Student: The target is the putative ribosomal RNA large subunit methyltransferase H from Methanoregula boonei.

Its sequence: MQVRIIAVGKIKERFLSEGIAEYTKRLSPYLKLSIVEIPEEHRGTRAPAGQEELAKEKEGGRILAAIPERAYVVALDLRGTEISSIELAARMHDWQLAGTNTIAFVIGGDLGLSDAVINRAAFRLSLSPLTFTHPMARLILVEQLYRACRINSGEPYHK

The starting nanobody: QVQLQESGGGLVQAGGSLRLSCAASGRTDSINSMGWFRQAPGKEREFVATIRWESGRTYYTDSVKGRFTISRDNAKNTVYLQMNSLKPDDTAVYYCAAYALTPTGEVYFKIEEYWGQGTQVTVSS

Structure prediction before any mutation:
Amino acid sequence: MQVRIIAVGKIKERFLSEGIAEYTKRLSPYLKLSIVEIPEEHRGTRAPAGQEELAKEKEGGRILAAIPERAYVVALDLRGTEISSIELAARMHDWQLAGTNTIAFVIGGDLGLSDAVINRAAFRLSLSPLTFTHPMARLILVEQLYRACRINSGEPYHK
Amino acid sequence: QVQLQESGGGLVQAGGSLRLSCAASGRTDSINSMGWFRQAPGKEREFVATIRWESGRTYYTDSVKGRFTISRDNAKNTVYLQMNSLKPDDTAVYYCAAYALTPTGEVYFKIEEYWGQGTQVTVSS
């Protein structure tokens, strides 16, 4: 199974980048992971609300280009469906059984995701009703992917 | 190292049609998708349409769905935008874009963007 994480923005804090790197290393026996970092669109301090939508459109174009051709697309979205770690593992297993070999997870920046990206998504996932920064969301996602792989392999990690 | 050249812009009356072309040259073998953006006076550049190079899958902004069609000619490294039922609100400079993924580490990639110089589309009422 191939997994691509498409995430807007760079990781500025070393402890976050090191944490992501650790779970990325742990994932290597289970799946082929790639991570595409998408440049944020700068909108200035006093930008009108219309400029937020335009910035999302530009970020959306970059995101769409990074999605693998035949990927099942999961958009991280606060208004999406909340699921447990067991449910995430079950969904990933079912996707493999259905012949889905590539999954793309999309993490938007501070502005959220464009309509074009949302319309491309096959599933909208909410990590929590709590709000996380996009770097924290990326760390949480790689940890949850590792947890799902451990669940599906019957290996100890999830309790 | 990718160069993009747009053509086909011009002046047209509302309800009319135009076809934009964008030819890519240089290191085109890494291009994953191409598309069109537009910039109206006083506004930021906005997404119009993209096409995936291998599959031909297309994406459109809502305001152009049903009116604009993006297509590609792989042999000519060229993307087209057929614009029908044009409205004054479609008046803008239209920019061709190309995207490529470049490895930056063991699992990391960056997205590289290439842009044309733009072609003016003016729709009179």

All the structures and binding outcomes here are predicted rather than measured.

Numbering each chain sequentially, does changing the binder's Y to F at position 99 and Y to S at position 108 help or hurt?

Tutor: It hurts predicted binding. Both positions are in CDR3. Y99 lies against the target's helical G61, R62 and A65, while F99 keeps only A65. Y108 covers the target's strand residues I35 and E37, while the small serine just grazes I35. Binder V107 also loses packing. Either change could be responsible.

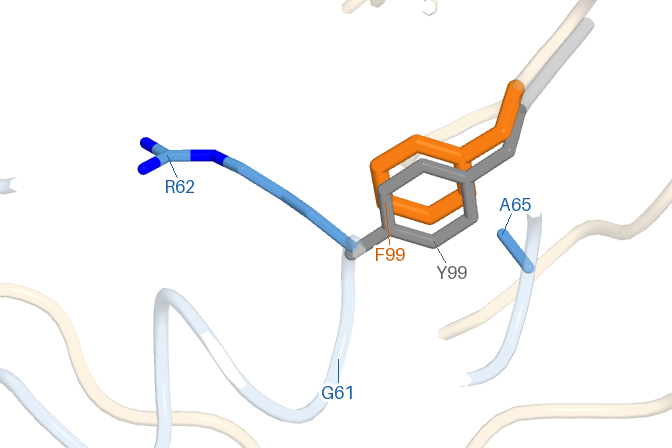
Y to F at position 99 near target G61, R62 and A65, with the old side chain gray, the new one orange and target residues blue. Dashes in these pictures mark polar contacts in a single prediction; the text goes by what most predictions agree on, which may be fewer bonds.

Student: Would ordering Y to Q at position 99 give me a better binder than the starting one?

Tutor: No, an equivalent binder is predicted. Like phenylalanine, glutamine keeps only target A65, so the tyrosine's wider reach seems dispensable. That casts suspicion on S108 in the previous design, without isolating it.

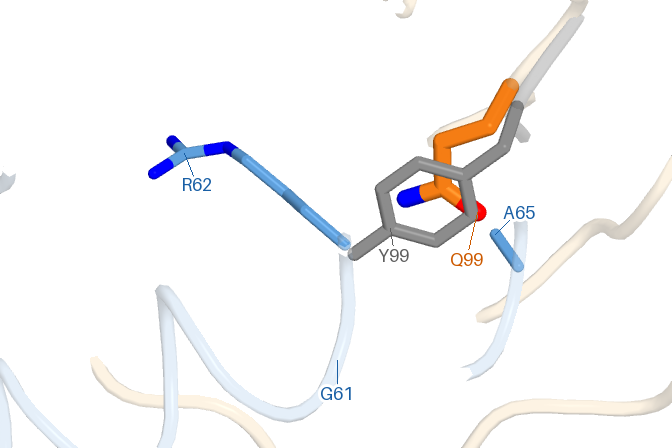
Y to Q at position 99, beside target G61, R62 and A65.

Student: How should L to K at position 101 rank against the starting design?

Tutor: Far below it in predicted binding. This CDR3 leucine rests on target V36 and A66, and with lysine the binder has no reliable placement. A likely reason is the cost of burying a charge against nonpolar side chains.

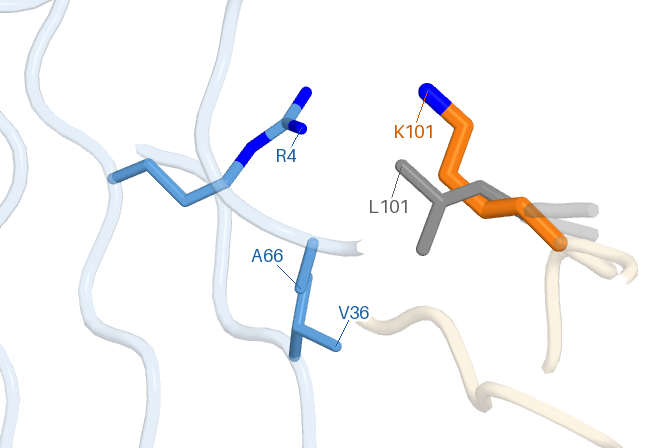
L to K at position 101, with target R4, V36 and A66.

Student: Does Y to D at position 59 help or hurt?

Tutor: Neither, in the prediction. This CDR2 tyrosine contacts target L64 and R120 and hydrogen-bonds to R120, which aspartate hardly reaches. Elsewhere, binder I111 gains target R62, and binder D62 is no longer near the like-charged target D115, which may offset the loss. The starting design stays.

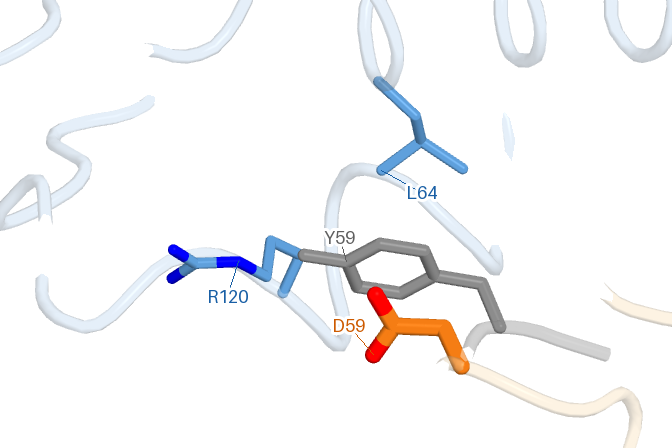
Y to D at position 59, with target L64 and R120.

Student: Would I get a better binder with Y to L at position 108 and I to E at position 111?

Tutor: No, a far worse one is expected. Y108 lies on target I35 and E37, and I111, also in CDR3, sits among target I38, P39 and A65. The variant has no trustworthy pose. A carboxylate in that nonpolar site is a plausible cause, but the leucine may contribute.

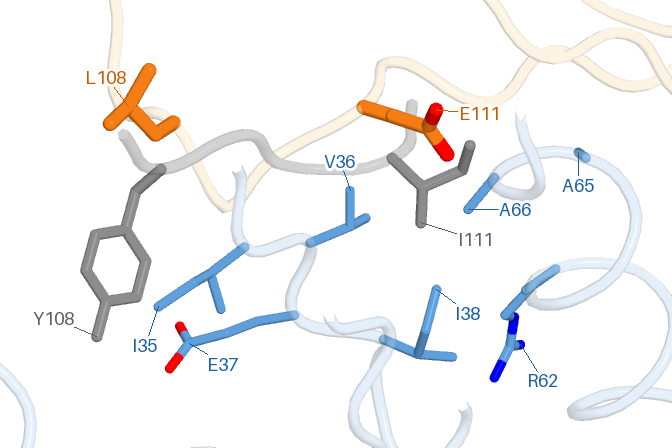
Y to L at position 108 and I to E at position 111, laid onto the earlier pose near target I35, E37, I38 and A65.

Student: Where does N to V at position 32 rank against the starting design?

Tutor: Above it in predicted binding. In CDR1, asparagine only brushes target A65 and E69, whereas valine packs against A65. Binder R52 also gains a hydrogen bond to that alanine's backbone. A small nonpolar side chain probably suits the alanine's methyl group better than an amide does. This becomes the best design so far.

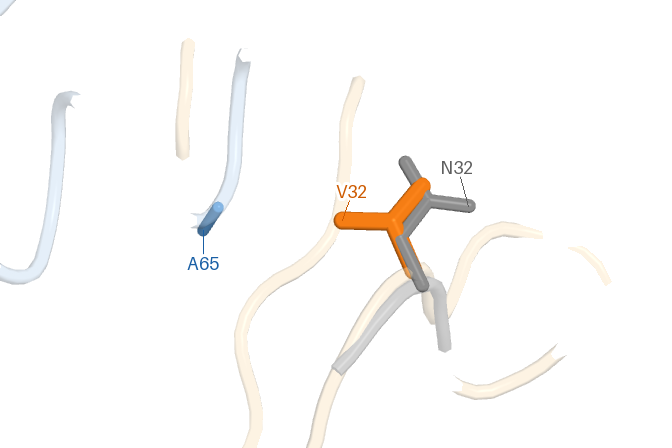
N to V at position 32, next to target A65.

Student: Does adding S to M at position 33 and V to I at position 107 help or hurt?

Tutor: It helps, according to the prediction. The CDR1 serine scarcely meets target A65, while methionine lies against both L64 and A65. In CDR3, isoleucine keeps valine's packing on target T24 and I35 and its backbone bond to I35, and also reaches target L33. Both larger side chains seem to fill nonpolar space. Their shares can't be separated, and both carry forward.

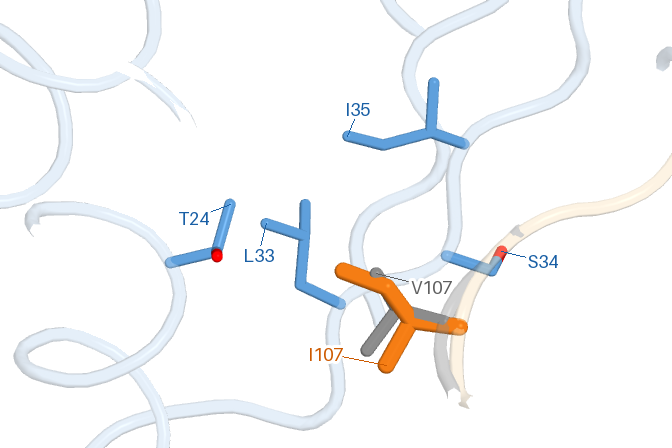
V to I at position 107, with target T24, L33, S34 and I35.

Student: Would ordering E to Y at position 54 with S to N at position 55 improve on what I have now?

Tutor: No, the predicted binder is worse. Both CDR2 residues hydrogen-bond to target E69 through their backbones, and both of those bonds disappear. Y54 makes no lasting contact, though N55 still bonds to E69 through its side chain. Removing the like charge at position 54 apparently doesn't make up for the losses.

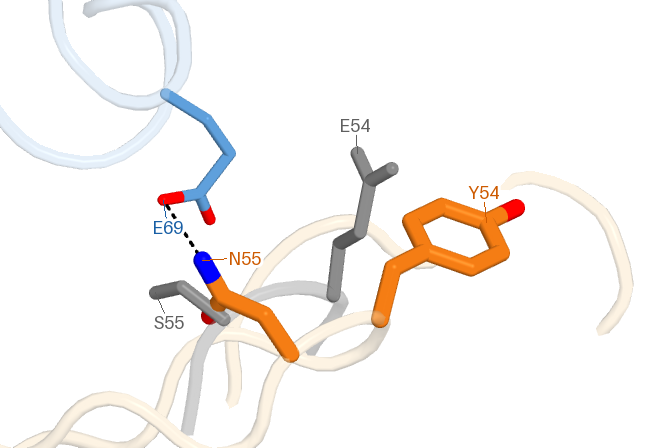
E to Y at position 54 and S to N at position 55, with target E69.

Student: How does Y to H at position 108 with I to K at position 111 rank against the best design so far?

Tutor: Far below it, as modelled. Y108 covers target I35 and E37, and I111 now nestles among target I38, R62, A65 and A66. The variant can't be placed with confidence. Lysine would bring a positive charge into a largely nonpolar site beside an arginine, although the histidine can't be cleared of blame.

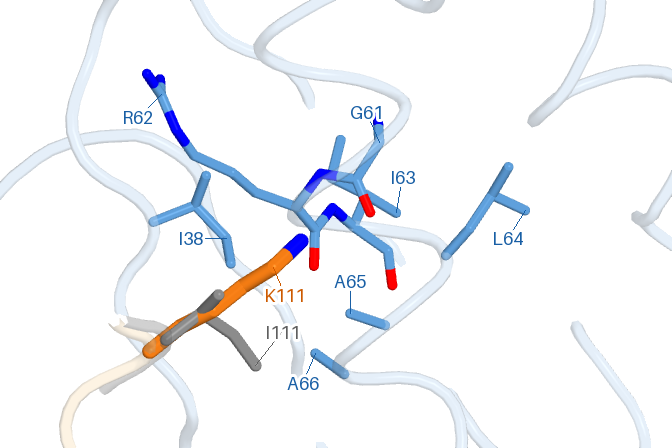
I to K at position 111, laid onto the earlier pose near target I38, R62, A65 and A66.

Student: Does S to N at position 55 with Y to F at position 59 help or hurt?

Tutor: It hurts computed binding. F59 loses the tyrosine's contact with target A116. N55 again keeps a side-chain bond to target E69 but loses the backbone one, and binder E54 lets go of E69 too. Both designs with N55 show this pattern, which suggests that asparagine disturbs the loop, though it never appears alone.

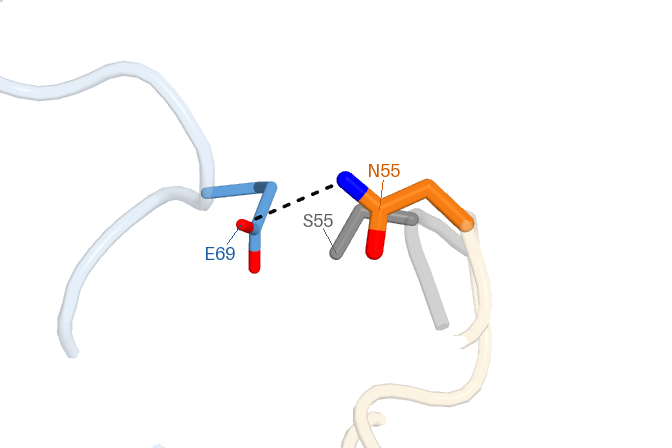
S to N at position 55, beside target E69.

Student: Would F to G at position 109 and K to T at position 110 give me a better binder?

Tutor: Yes, a better one is predicted, and both changes are kept. Glycine gives up the ring's packing on target S34 and V36 but retains the backbone bonds to I35 and E37. Where lysine only skims target V36 and E37, threonine hydrogen-bonds to the E37 backbone. Pairing with this strand may matter more than bulk here. The gain comes despite binder E54 and S55 losing their backbone bonds to target E69, so that loss alone needn't sink a design.

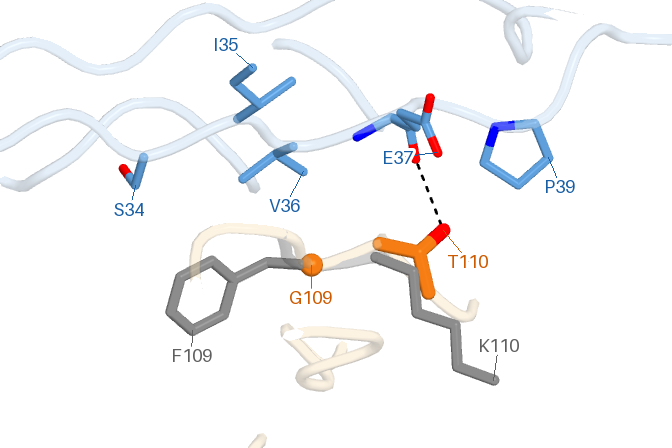
F to G at position 109 and K to T at position 110, along target S34, I35, V36, E37 and P39.

Student: How should R to K at position 52 rank against that design?

Tutor: Above it in predicted binding, so K52 carries forward. Like arginine, this CDR2 lysine bonds to the backbone of target L64, A65 and I67, though the salt bridge to E69 goes. Binder E54 and S55 regain their backbone bonds to E69, and framework E44 gains a hydrogen bond to target Q51. The compact ammonium group may fit the carbonyls at the helix end more comfortably.

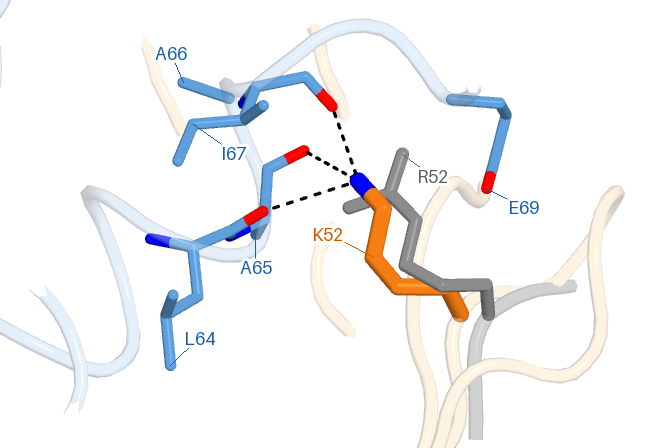
R to K at position 52, with target L64, A65, I67 and E69.

Student: Does M to F at position 33 help or hurt?

Tutor: It hurts badly in the prediction. Methionine touches target L64 and A65, but phenylalanine keeps only A65. Binder E44 also loses target Q51 and L54, and binder E54 loses its backbone bond to target E69. A rigid ring probably can't settle where the flexible chain does, and shifts the binder.

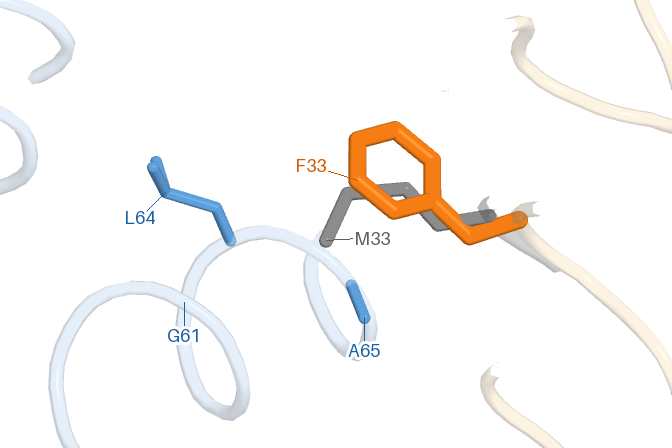
M to F at position 33, near target G61, L64 and A65.

Student: Would ordering Y to E at position 99 with I to K at position 111 get me a better binder?

Tutor: No, expect a far worse one. Y99 rests on target R62 and A65, and I111 on those plus I38 and A66. With the two charges, no dependable pose emerges. Every design with a charge at position 111 fares this badly, which implicates that site, although each carries a second change.

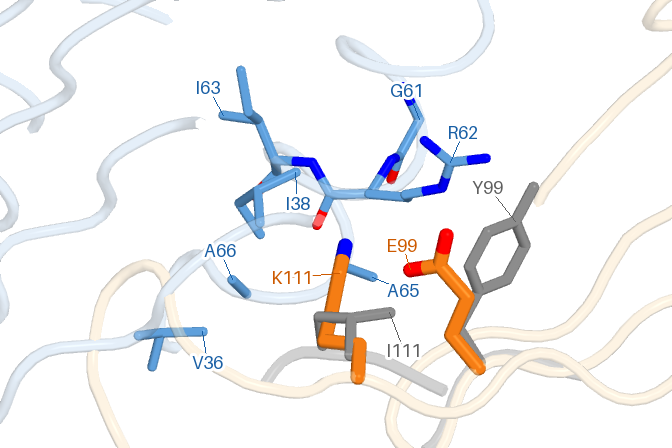
Y to E at position 99 and I to K at position 111, laid onto the earlier pose near target I38, R62, A65 and A66.

Student: Where does Y to L at position 59 with T to G at position 110 rank?

Tutor: Below the best design so far in modelled binding. Leucine only grazes target L64, where tyrosine packs, and glycine loses threonine's bond to the target's E37 backbone. Since position 59 tolerates aspartate in the starting design, the lost threonine is a reasonable suspect, but an unproven one.

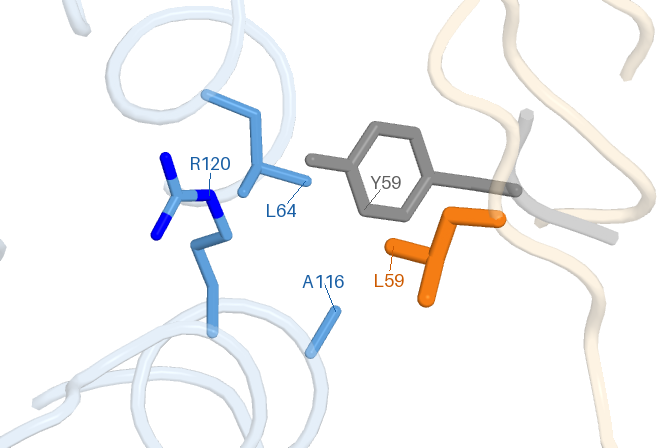
Y to L at position 59, with target L64, A116 and R120.

Student: Does Y to I at position 108 help or hurt?

Tutor: Neither, as predicted binding is about level. Isoleucine holds on to target E37 but loses I35, and binder E44 loses its bond to target Q51. An aromatic ring seems unnecessary here, but with no gain, Y108 stays.

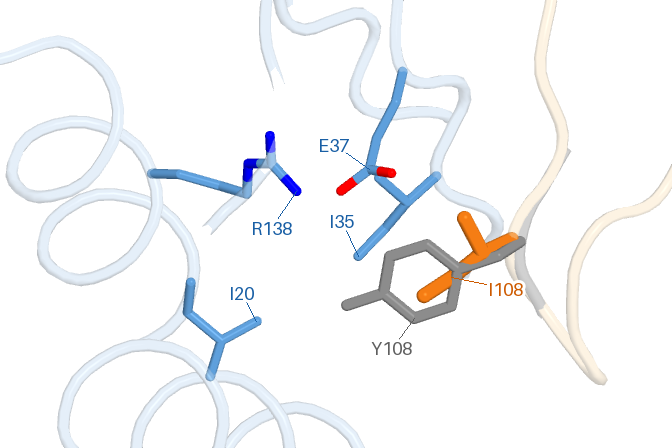
Y to I at position 108, among target I20, I35, E37 and R138.

Student: Would I to M at position 107 give me a better binder?

Tutor: No, the prediction is for an equivalent one, so I107 stays. Methionine loses side-chain packing on target I35 but keeps T24, L33 and the backbone bond to I35. This site appears to accept several nonpolar shapes.

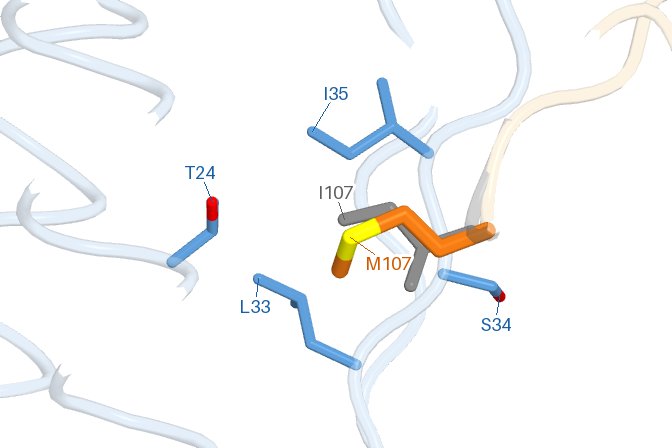
I to M at position 107, with target T24, L33, S34 and I35.

Student: How should Y to D at position 59 with Y to F at position 108 rank against the best design so far?

Tutor: Below it in predicted binding. Aspartate hardly reaches target L64, phenylalanine keeps target I35 but loses E37, and binder E44 loses its bond to target Q51. Each position tolerates a single change in another design, so small losses may be adding up, but the contacts don't settle it.

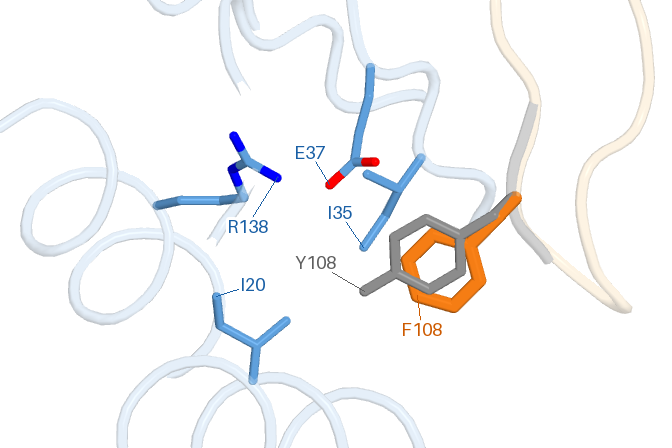
Y to F at position 108, among target I20, I35, E37 and R138.

Student: Which design is best overall?

Tutor: The one combining N to V at position 32, S to M at 33, R to K at 52, V to I at 107, F to G at 109 and K to T at 110. It is predicted to bind far better than the start, with a confidently modelled interface.

Its sequence: QVQLQESGGGLVQAGGSLRLSCAASGRTDSIVMMGWFRQAPGKEREFVATIKWESGRTYYTDSVKGRFTISRDNAKNTVYLQMNSLKPDDTAVYYCAAYALTPTGEIYGTIEEYWGQGTQVTVSS

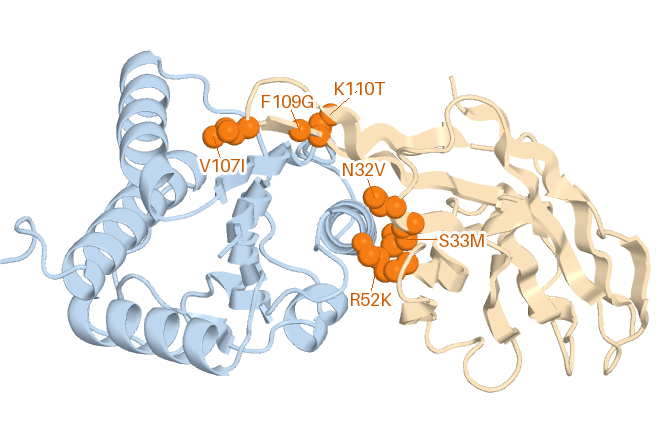
The whole final complex, with the target pale blue, the binder pale orange and side chains that differ from the start as orange spheres.

Student: What does this target want from a binder?

Tutor: The predictions favor a CDR3 that pairs with the target's strand at I35 and E37, through the backbone of binder positions 107 and 109. They favor isoleucine or methionine at 107, a large side chain such as tyrosine or isoleucine at 108, and glycine at 109 together with threonine at 110.

Around the target's L64, A65 and A66 and the neighboring strand, they favor nonpolar binder residues: small V32, flexible M33, L101 and I111. In CDR2, they favor lysine at 52 against the backbone at the helix end, with E54 and S55 holding target E69. Binder E113 keeps a salt bridge to target R62, though no change tests its worth.

Binder positions 59 and 99 each tolerate a polar replacement in the starting design. The predictions argue against lysine at 101 and phenylalanine at 33 and, from paired changes only, against asparagine at 55 and either charge at 111.